The target is the energy transducer TonB from Sphingosinicella sp. BN140058.

Target sequence: MLPKSAYAKGDPVTEPPPLPDGAVAAVPRTGFAWLVQDNDYPPEALRKNAQGSVGFEVWVSAKGRAEACIVTQTSGSRALDDATCRIVSTRARFKPARGAAGEPLRDRVRSSLGWYLERPGAR

Starting minibinder sequence: NDPFDGANSPHRMVRVVKRLSERYGVDFDASAANDPDAQAAFMKQLARVLRKLADARGSMSEDEREELESAERSFRRAAQ

The two are predicted to dock like this:
């Protein structure tokens, strides 16, 4: 069951099982910050000068795609939390986990994404 | 002078570094920014280019120095 601070695509999914012995964990193909584009800062968060780090867990399919994203540590801003999992769920790509025989497996990946504001005139 | 713009996106930093590199004669290949299989090498290139741009800081305008400082901060955050 997904917690309330989760983002999932398509049909409901369940938590991936633990990897078996000898498996290689899933690896994101790029750092999560690189998924953020110029206009992704949520307007509500901009107006409130909200900043912070969002902790999250991604459930990764055997094909290396995000199945779900769950916020594990709030930034203090719902807008930033929601934006993080929306971006990760729609844009993240992974090398999937693989079992000892090389078969692709579901996995989970934990990480965080920082949201910061910069002001050109700041001294 | 926009008091805020997409500071969270490393892609803005790449555009700043590209512009400054062209202006100050530092070699920089920005095309690899979109290649996930080359990201480690690209981050290494970014670090080297930023060091070379820092050597030119004394020749920069105030606005350019602020852009460079912003890019340096963004690079550190993207390297996490």
């Amino acid at each position: 069951m997904l917690p309330k601070s989760a983002y999932a695509k398509g049909d409901p999914v369940t938590e991936p099982p633990p990897l078996p012995d000898g498996a290689v964990a899933a690896v994101p193909r790029t750092g999560f910050a690189w998924l953020v584009q110029d206009n992704d800062y949520p307007p509500e968060a901009l107006r409130k000068n909200a900043q912070g780090s969002v902790g999250f867990e991604v459930w990764v399919s055997a094909k290396g795609r995000a199945e779900a994203c769950i916020v594990t540590q709030t930034s203090g801003s719902r807008a930033l939390d929601d934006a993080t999992c929306r971006i990760v769920s729609t844009r993240a790509r992974f090398k999937p986990a693989r079992g000892a025989a090389g078969e692709p497996l579901r996995d989970r990946v934990r990480s965080s994404l920082g949201w910061y504001l910069e002001r050109p005139g700041a001294r | 002078n926009d008091p805020f713009d997409g500071a969270n996106s490393p892609h803005r930093m790449v555009r700043v570094v590209k512009r400054l590199s062209e202006r100050y004669g530092v070699d920089f290949d920005a095309s690899a920014a979109n290649d996930p299989d080359a990201q480690a090498a690209f981050m290494k290139q970014l670090a080297r280019v930023l060091r070379k741009l820092a050597d030119a800081r004394g020749s920069m305008s105030e606005d350019e120095r602020e852009e460079l400082e912003s890019a340096e901060r963004s690079f550190r955050r993207a390297a996490q």

Every complex described here is a model, and every binding outcome is a prediction drawn from those models rather than a measurement.

## Helices 1 and 2

What does His11Arg/Arg15Ser/Gln39Arg do to the starting binder? His11 lies against the target's Trp34 and hydrogen-bonds to its backbone, Arg15 forms a salt bridge with target Asp38, and Gln39 touches target Thr30, Gly31 and Trp34.

Predicted binding is much weaker. No reliable pose emerges, so we cannot read new contacts or single out a substitution. Disturbing both helices around Trp34 while removing a salt bridge may simply be too much.

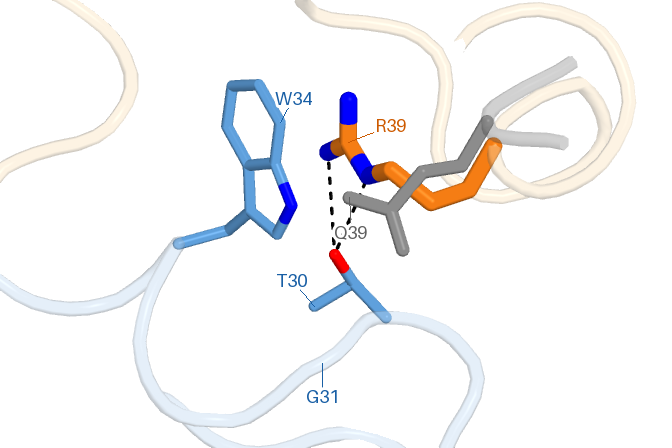
Gln39Arg beside target Thr30, Gly31 and Trp34, with the old side chain in gray, the new one in orange and target residues in blue. Dashes in these pictures mark polar contacts in a single prediction; the discussion ignores those that don't recur across predictions.

## The N-terminal loop

The binder's Asp5 and Gly6 only graze target Glu118 and Asp38, respectively, and Asp63 in helix 3 makes no lasting contact. How does Asp5Met/Gly6Pro/Asp63Glu fare?

It ranks better and becomes the running best. Met5 rests on target Pro120, and Pro6 nestles against target Tyr41, Leu46 and Leu117. Binder residues 5 and 7 now form backbone-to-backbone hydrogen bonds with target Glu118 and Tyr116, while Glu63 stays out of contact. Proline plausibly stiffens the loop beside this target strand and covers a hydrophobic patch, though the substitutions are not tested separately.

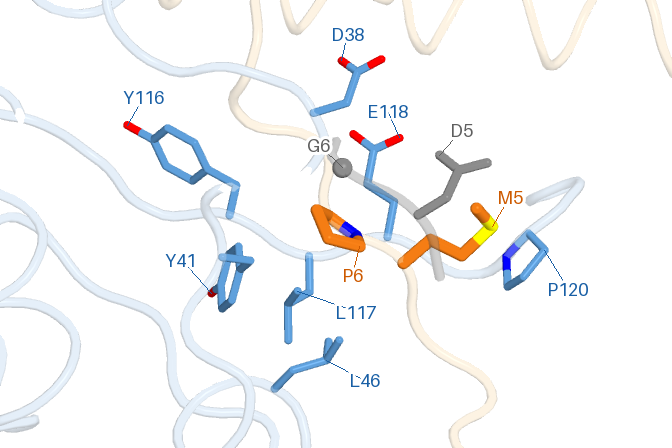
Asp5Met/Gly6Pro with target Asp38, Tyr41, Leu46, Tyr116, Leu117, Glu118 and Pro120.

## Either side of the target strand

What about Asn8His/Arg77Ile? In the binder's loop, Asn8 touches target Tyr41, Trp115 and Tyr116 and hydrogen-bonds to the Gly114 backbone. In helix 3, Arg77 lies on target Tyr116 and pairs with Glu118.

The calculation disfavors this mutant. His8 moves toward target Val36, Gln37 and Asp38, giving up Gly114 and Tyr116. Ile77 still reaches Tyr116 but cannot form a salt bridge, which may account for part of the cost.

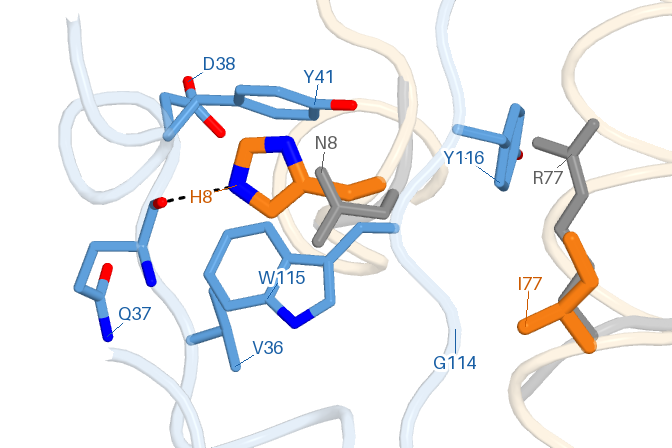
Asn8His/Arg77Ile with target Val36, Gln37, Asp38, Tyr41, Gly114, Trp115 and Tyr116.

## Along helix 2

Binder Gln39 sits against target Thr30 and Trp34 and hydrogen-bonds to the Gly31 backbone, while Lys44 has no stable partner on the target. Is Gln39Met/Lys44Ala expected to help or hurt?

It is expected to help, and both substitutions join the running best. Met39 gives up the hydrogen bond but keeps Thr30 and Trp34, and Ala44 makes no contact. Nearby, binder Asn34 gains target Arg29 and binder Pro36 gains Val27 and Lys95, although binder Asp37 loses its salt bridge to Arg29. A flexible, nonpolar side chain probably suits the tryptophan ring better than an amide does.

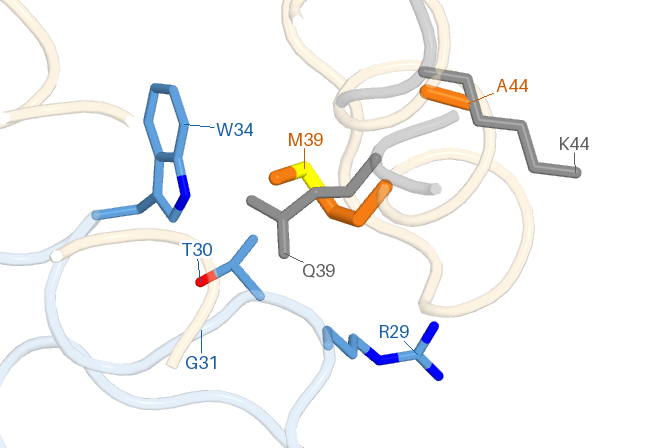
Gln39Met/Lys44Ala with target Arg29, Thr30, Gly31 and Trp34.

## Two prolines and a glutamate

How does the binder take Pro10Leu/Pro36Ala/Glu66Met? Pro10, at the start of helix 1, meets target Ala33 and Trp34. Pro36 meets target Val27, Arg29 and Lys95, and Glu66 in helix 3 touches target Gly121.

This mutant ranks far worse. Leu10 keeps proline's partners, but Ala36 retains only Arg29, Met66 loses contact, and binder Ser9 lets go of target Val36. Prolines often define where a helix begins, so losing both may loosen the binder as well as shrink the interface.

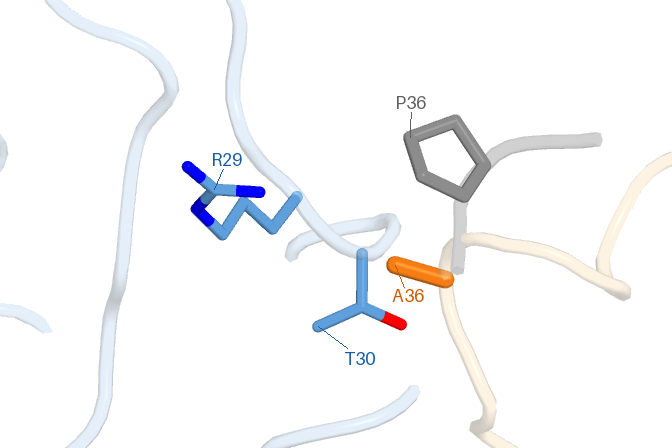
Pro36Ala near target Arg29 and Thr30, with the old binder laid onto the new pose.

## The loop and helix 3

Binder Ala7 runs along target Tyr116, Leu117 and Glu118, pairing backbones with Tyr116. Arg73 forms a salt bridge with target Glu118, and Ala78 just brushes target Trp34. What follows from Ala7Arg/Arg73Asn/Ala78Glu?

Much weaker binding is predicted. The pose shifts: Arg7 touches only Tyr116 and loses the backbone pairing, Asn73 loses contact, and binder Asp2 comes close to the like-charged target Asp38. Glu78 does hydrogen-bond to Trp34, but that seems poor compensation for a looser hold on the strand.

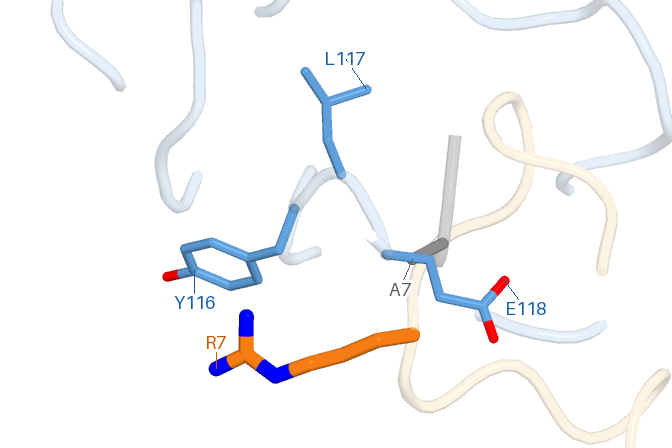
Ala7Arg with target Tyr116, Leu117 and Glu118.

## Two asparagines

Does Asn8Gly/Asn34Glu change the ranking? Binder Asn8 contacts target Tyr41 and Gly114 through Tyr116, and binder Asn34, in the loop before helix 2, leans on target Arg29 and makes a backbone hydrogen bond there.

The mutant ranks worse. Gly8 has no lasting contact, Glu34 only skims Arg29 and Thr30, and binder Ser9 loses target Val36. Glycine may make the loop too mobile, but this pair alone cannot tell us which substitution matters.

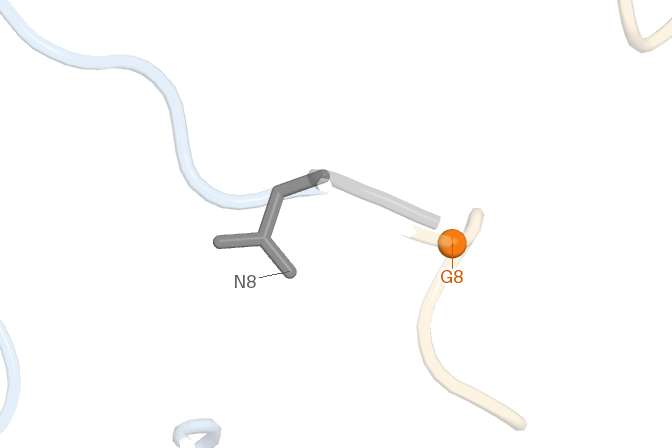
Asn8Gly, with the old binder laid onto the new pose and no target residue close enough to draw.

## Positions 4 and 34

Now what if Asn34Glu has a different partner, in Phe4Val/Asn34Glu? Binder Asn34 again starts on target Arg29, and Phe4, in the N-terminal loop, covers target Asn49, Leu117, Glu118 and Arg119.

Predicted binding is about the same, and the running best stands. Val4 keeps Leu117 and Arg119, while Glu34 rests on target Thr30. Neither the aromatic ring nor the asparagine appears essential, which points to Gly8 as the likelier cost in the previous mutant.

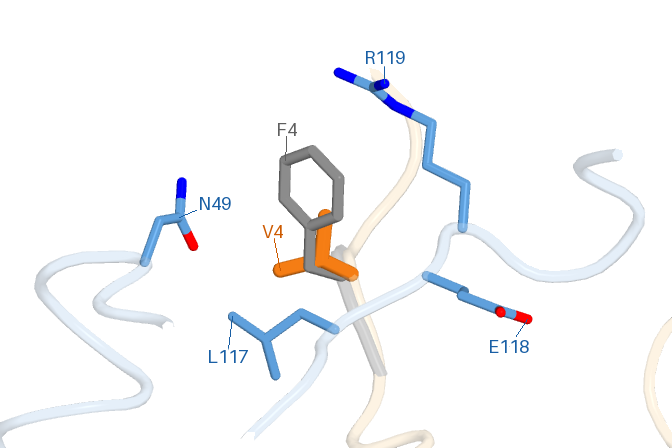
Phe4Val with target Asn49, Leu117, Glu118 and Arg119.

## Helices 1 and 3

Binder Pro10 sits on target Ala33 and Trp34, and Arg77 spans target Tyr116 and Glu118. Where does Pro10Phe/Arg77Gln rank?

It ranks far worse, and the model finds no dependable pose. Phenylalanine lacks proline's backbone constraint and glutamine lacks arginine's charge, so either could be responsible.

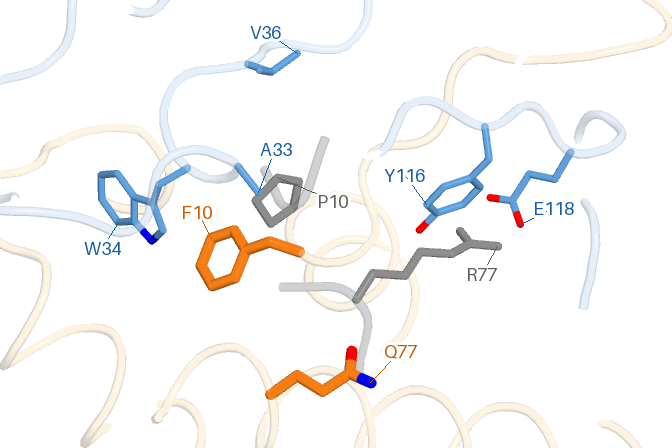
Pro10Phe/Arg77Gln with target Ala33, Trp34, Val36, Tyr116 and Glu118.

## From the loop into helix 1

What happens with Pro6Gly/Ser9Thr/Pro10Gln? Binder Pro6 lies on target Tyr41 and Leu117, Ser9 hydrogen-bonds to the backbone of target Val36, and Pro10 contacts target Ala33 and Trp34.

The calculation strongly disfavors it and gives no trustworthy placement. Removing both prolines probably frees a segment that needs to hold its shape, and it also takes away their nonpolar rings.

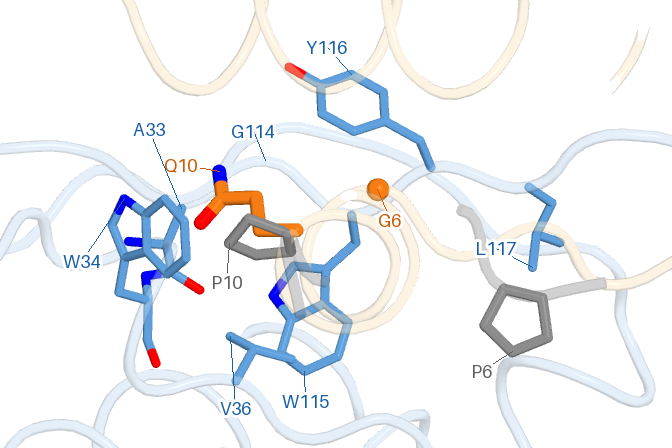
Pro6Gly/Pro10Gln laid onto the earlier design's pose, with target Ala33, Trp34, Val36 and Gly114 through Leu117.

## A hydroxyl and two aspartates

Binder Phe4 covers target Asn49 and Leu117 through Arg119, Asn8 contacts target Tyr41 and Gly114 through Tyr116, and Glu66 touches target Gly121. What should we expect of Phe4Tyr/Asn8Asp/Glu66Asp?

Predicted binding is weaker. Tyr4 keeps phenylalanine's partners and Asp66 gains a salt bridge with target Arg123, but Asp8 loses contact and binder Ser9 releases target Val36. A negative charge at position 8 may be unwelcome near target Asp38, though that remains a guess.

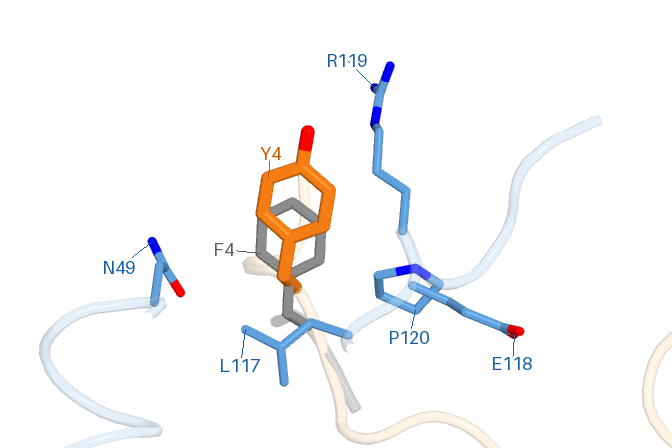
Phe4Tyr with target Asn49, Leu117, Glu118, Arg119 and Pro120.

## An acid and a histidine

How does Phe4Asp/Ala33His compare? Binder Phe4 lies across target Asn49 and Leu117 through Arg119, while binder Ala33, in the loop before helix 2, hardly reaches target Thr30.

The ranking is essentially unchanged, so neither substitution is kept. Asp4 still touches Leu117 and Glu118, and His33 remains at the fringe. Tolerance of even a charged residue suggests that position 4 contributes only modestly.

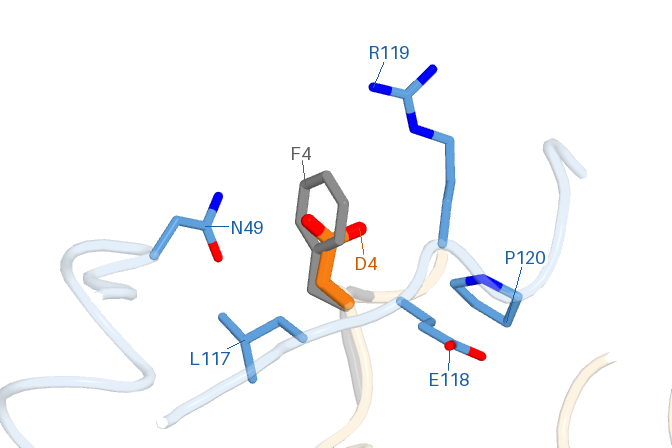
Phe4Asp with target Asn49, Leu117, Glu118, Arg119 and Pro120.

## Positions 4, 43 and 66

Binder Met43 in helix 2 presses on target Trp34, Phe4 covers the patch around target Leu117, and Glu66 meets target Gly121. Which way does Phe4Gln/Met43Arg/Glu66His go?

It is expected to hurt. Gln4 keeps only Leu117, His66 stays on Gly121, and Arg43 scarcely touches Trp34. Binder Asn34 also loses target Arg29, and binder Pro36 loses Val27 and Lys95. Since position 4 tolerates aspartate, the likelier culprit is the charged residue in the nonpolar cluster around Trp34.

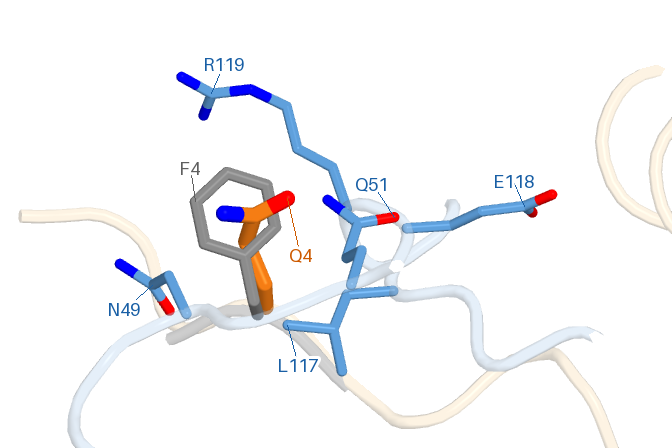
Phe4Gln with target Asn49, Gln51, Leu117, Glu118 and Arg119.

## Three neutral polar residues

And Pro10Ser/Asn34Thr/Arg73Gln? Binder Pro10 rests on target Ala33 and Trp34, binder Asn34 on target Arg29, and Arg73 pairs with target Glu118.

Binding is predicted to be far weaker, with no credible pose to inspect. Position 34 has already accepted glutamate, so suspicion falls on the loss of Pro10 and Arg73, each also replaced in earlier, strongly disfavored mutants.

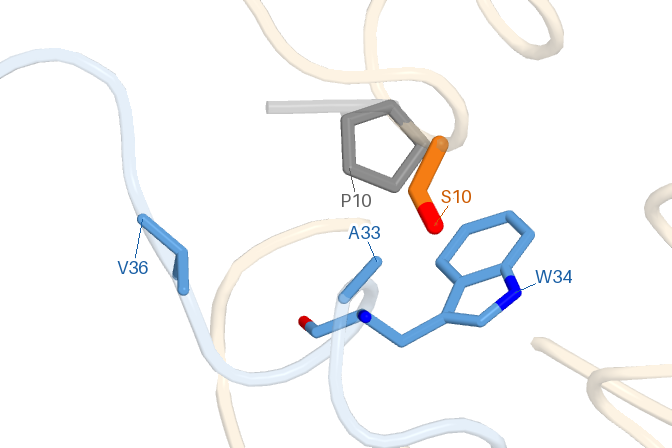
Pro10Ser with target Ala33, Trp34 and Val36.

## Three hydrophobic residues

Binder Phe4 contacts target Asn49 and Leu117 through Arg119, Asn8 contacts target Tyr41 and Gly114 through Tyr116, and Val26 sits in a loop with no stable target contact. What does Phe4Leu/Asn8Trp/Val26Ile do?

The calculation favors it, and all three substitutions enter the running best. Leu4 keeps Asn49, Leu117 and Arg119, but neither Trp8 nor Ile26 holds a steady contact, and binder Ser9 loses target Val36. The contacts do not explain the gain. They do suggest that the Asn8 and Val36 contacts are dispensable, so their loss alone is unlikely to explain the earlier results at position 8.

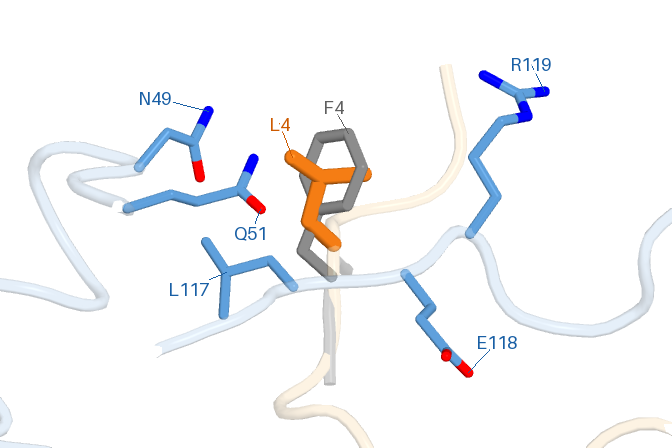
Phe4Leu with target Asn49, Gln51, Leu117, Glu118 and Arg119.

## A charge reversal and two other changes

What comes of Leu4Tyr/Met13Ile/Arg73Glu? Binder Leu4 touches target Asn49, Leu117 and Arg119, Met13 in helix 1 grazes target Trp34, and Arg73 forms its salt bridge with target Glu118.

The mutant ranks far worse and has no reliable pose. Glu73 would put a negative charge opposite Glu118, turning attraction into repulsion. That is the most plausible cause, although the other substitutions may contribute.

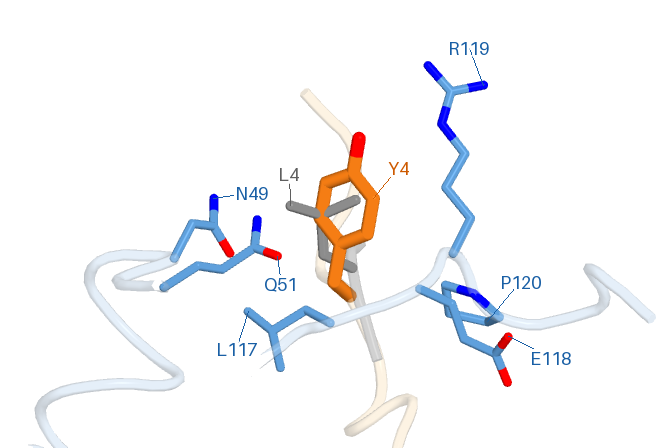
Leu4Tyr with target Asn49, Gln51, Leu117, Glu118, Arg119 and Pro120.

## Positions 10 and 33

Binder Pro10 lies against target Ala33 and Trp34, while the binder's own Ala33 only brushes target Thr30. How does Pro10Ala/Ala33Gln fare?

Predicted binding is much weaker, and the model cannot place the binder with confidence. Because position 33 has tolerated histidine, this is the clearest hint that proline itself matters at position 10. All its replacements, large or small, appear in strongly disfavored mutants, though none is tested alone.

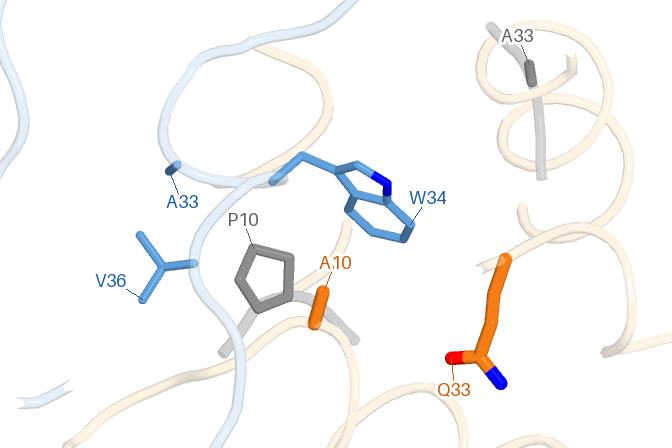
Pro10Ala/Ala33Gln with target Ala33, Trp34 and Val36.

## What the target wants

The best design overall carries Phe4Leu/Asp5Met/Gly6Pro/Asn8Trp/Val26Ile/Gln39Met/Lys44Ala/Asp63Glu. It ranks far better than the start, and its interface is modeled with confidence.

Final sequence: NDPLMPAWSPHRMVRVVKRLSERYGIDFDASAANDPDAMAAFMAQLARVLRKLADARGSMSEEEREELESAERSFRRAAQ

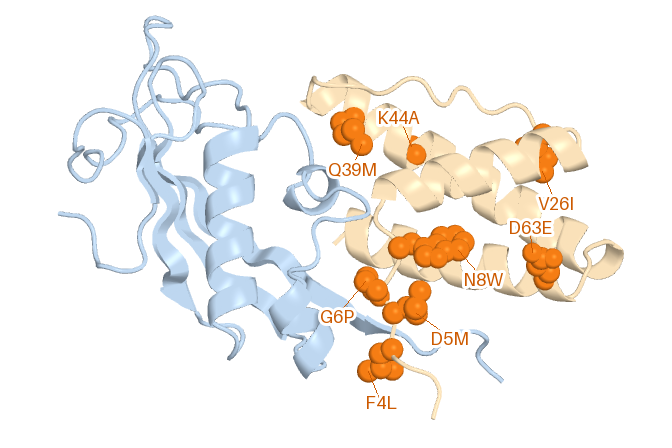
The final complex, with the target in pale blue, the binder in pale orange and side chains that differ from the start as orange spheres.

The predictions favor a largely nonpolar pocket around the target's Trp34, built from binder Pro10, His11, Val14, Met39, Phe42, Met43 and Leu46. Binder Arg15 pairs with target Asp38 nearby, and Pro36 extends the interface to target Val27, Arg29 and Lys95.

They also favor a firm loop along the target's Tyr116 to Glu118 strand, with binder Met5 and a small Ala7 pairing backbones and Pro6 covering target Tyr41, Leu46 and Leu117. From helix 3, binder Arg73 and Arg77 supply positive charge for target Glu118. Binder positions 4, 33 and 34 appear more forgiving, and Trp8 belongs to the best design for reasons the contacts leave open.

With the caution that every mutant combines substitutions, the predictions argue against replacing the binder's Pro10, removing or reversing the charges facing target Glu118, adding bulk at binder position 7, or putting arginine at binder positions 39 and 43 beside the target's Trp34.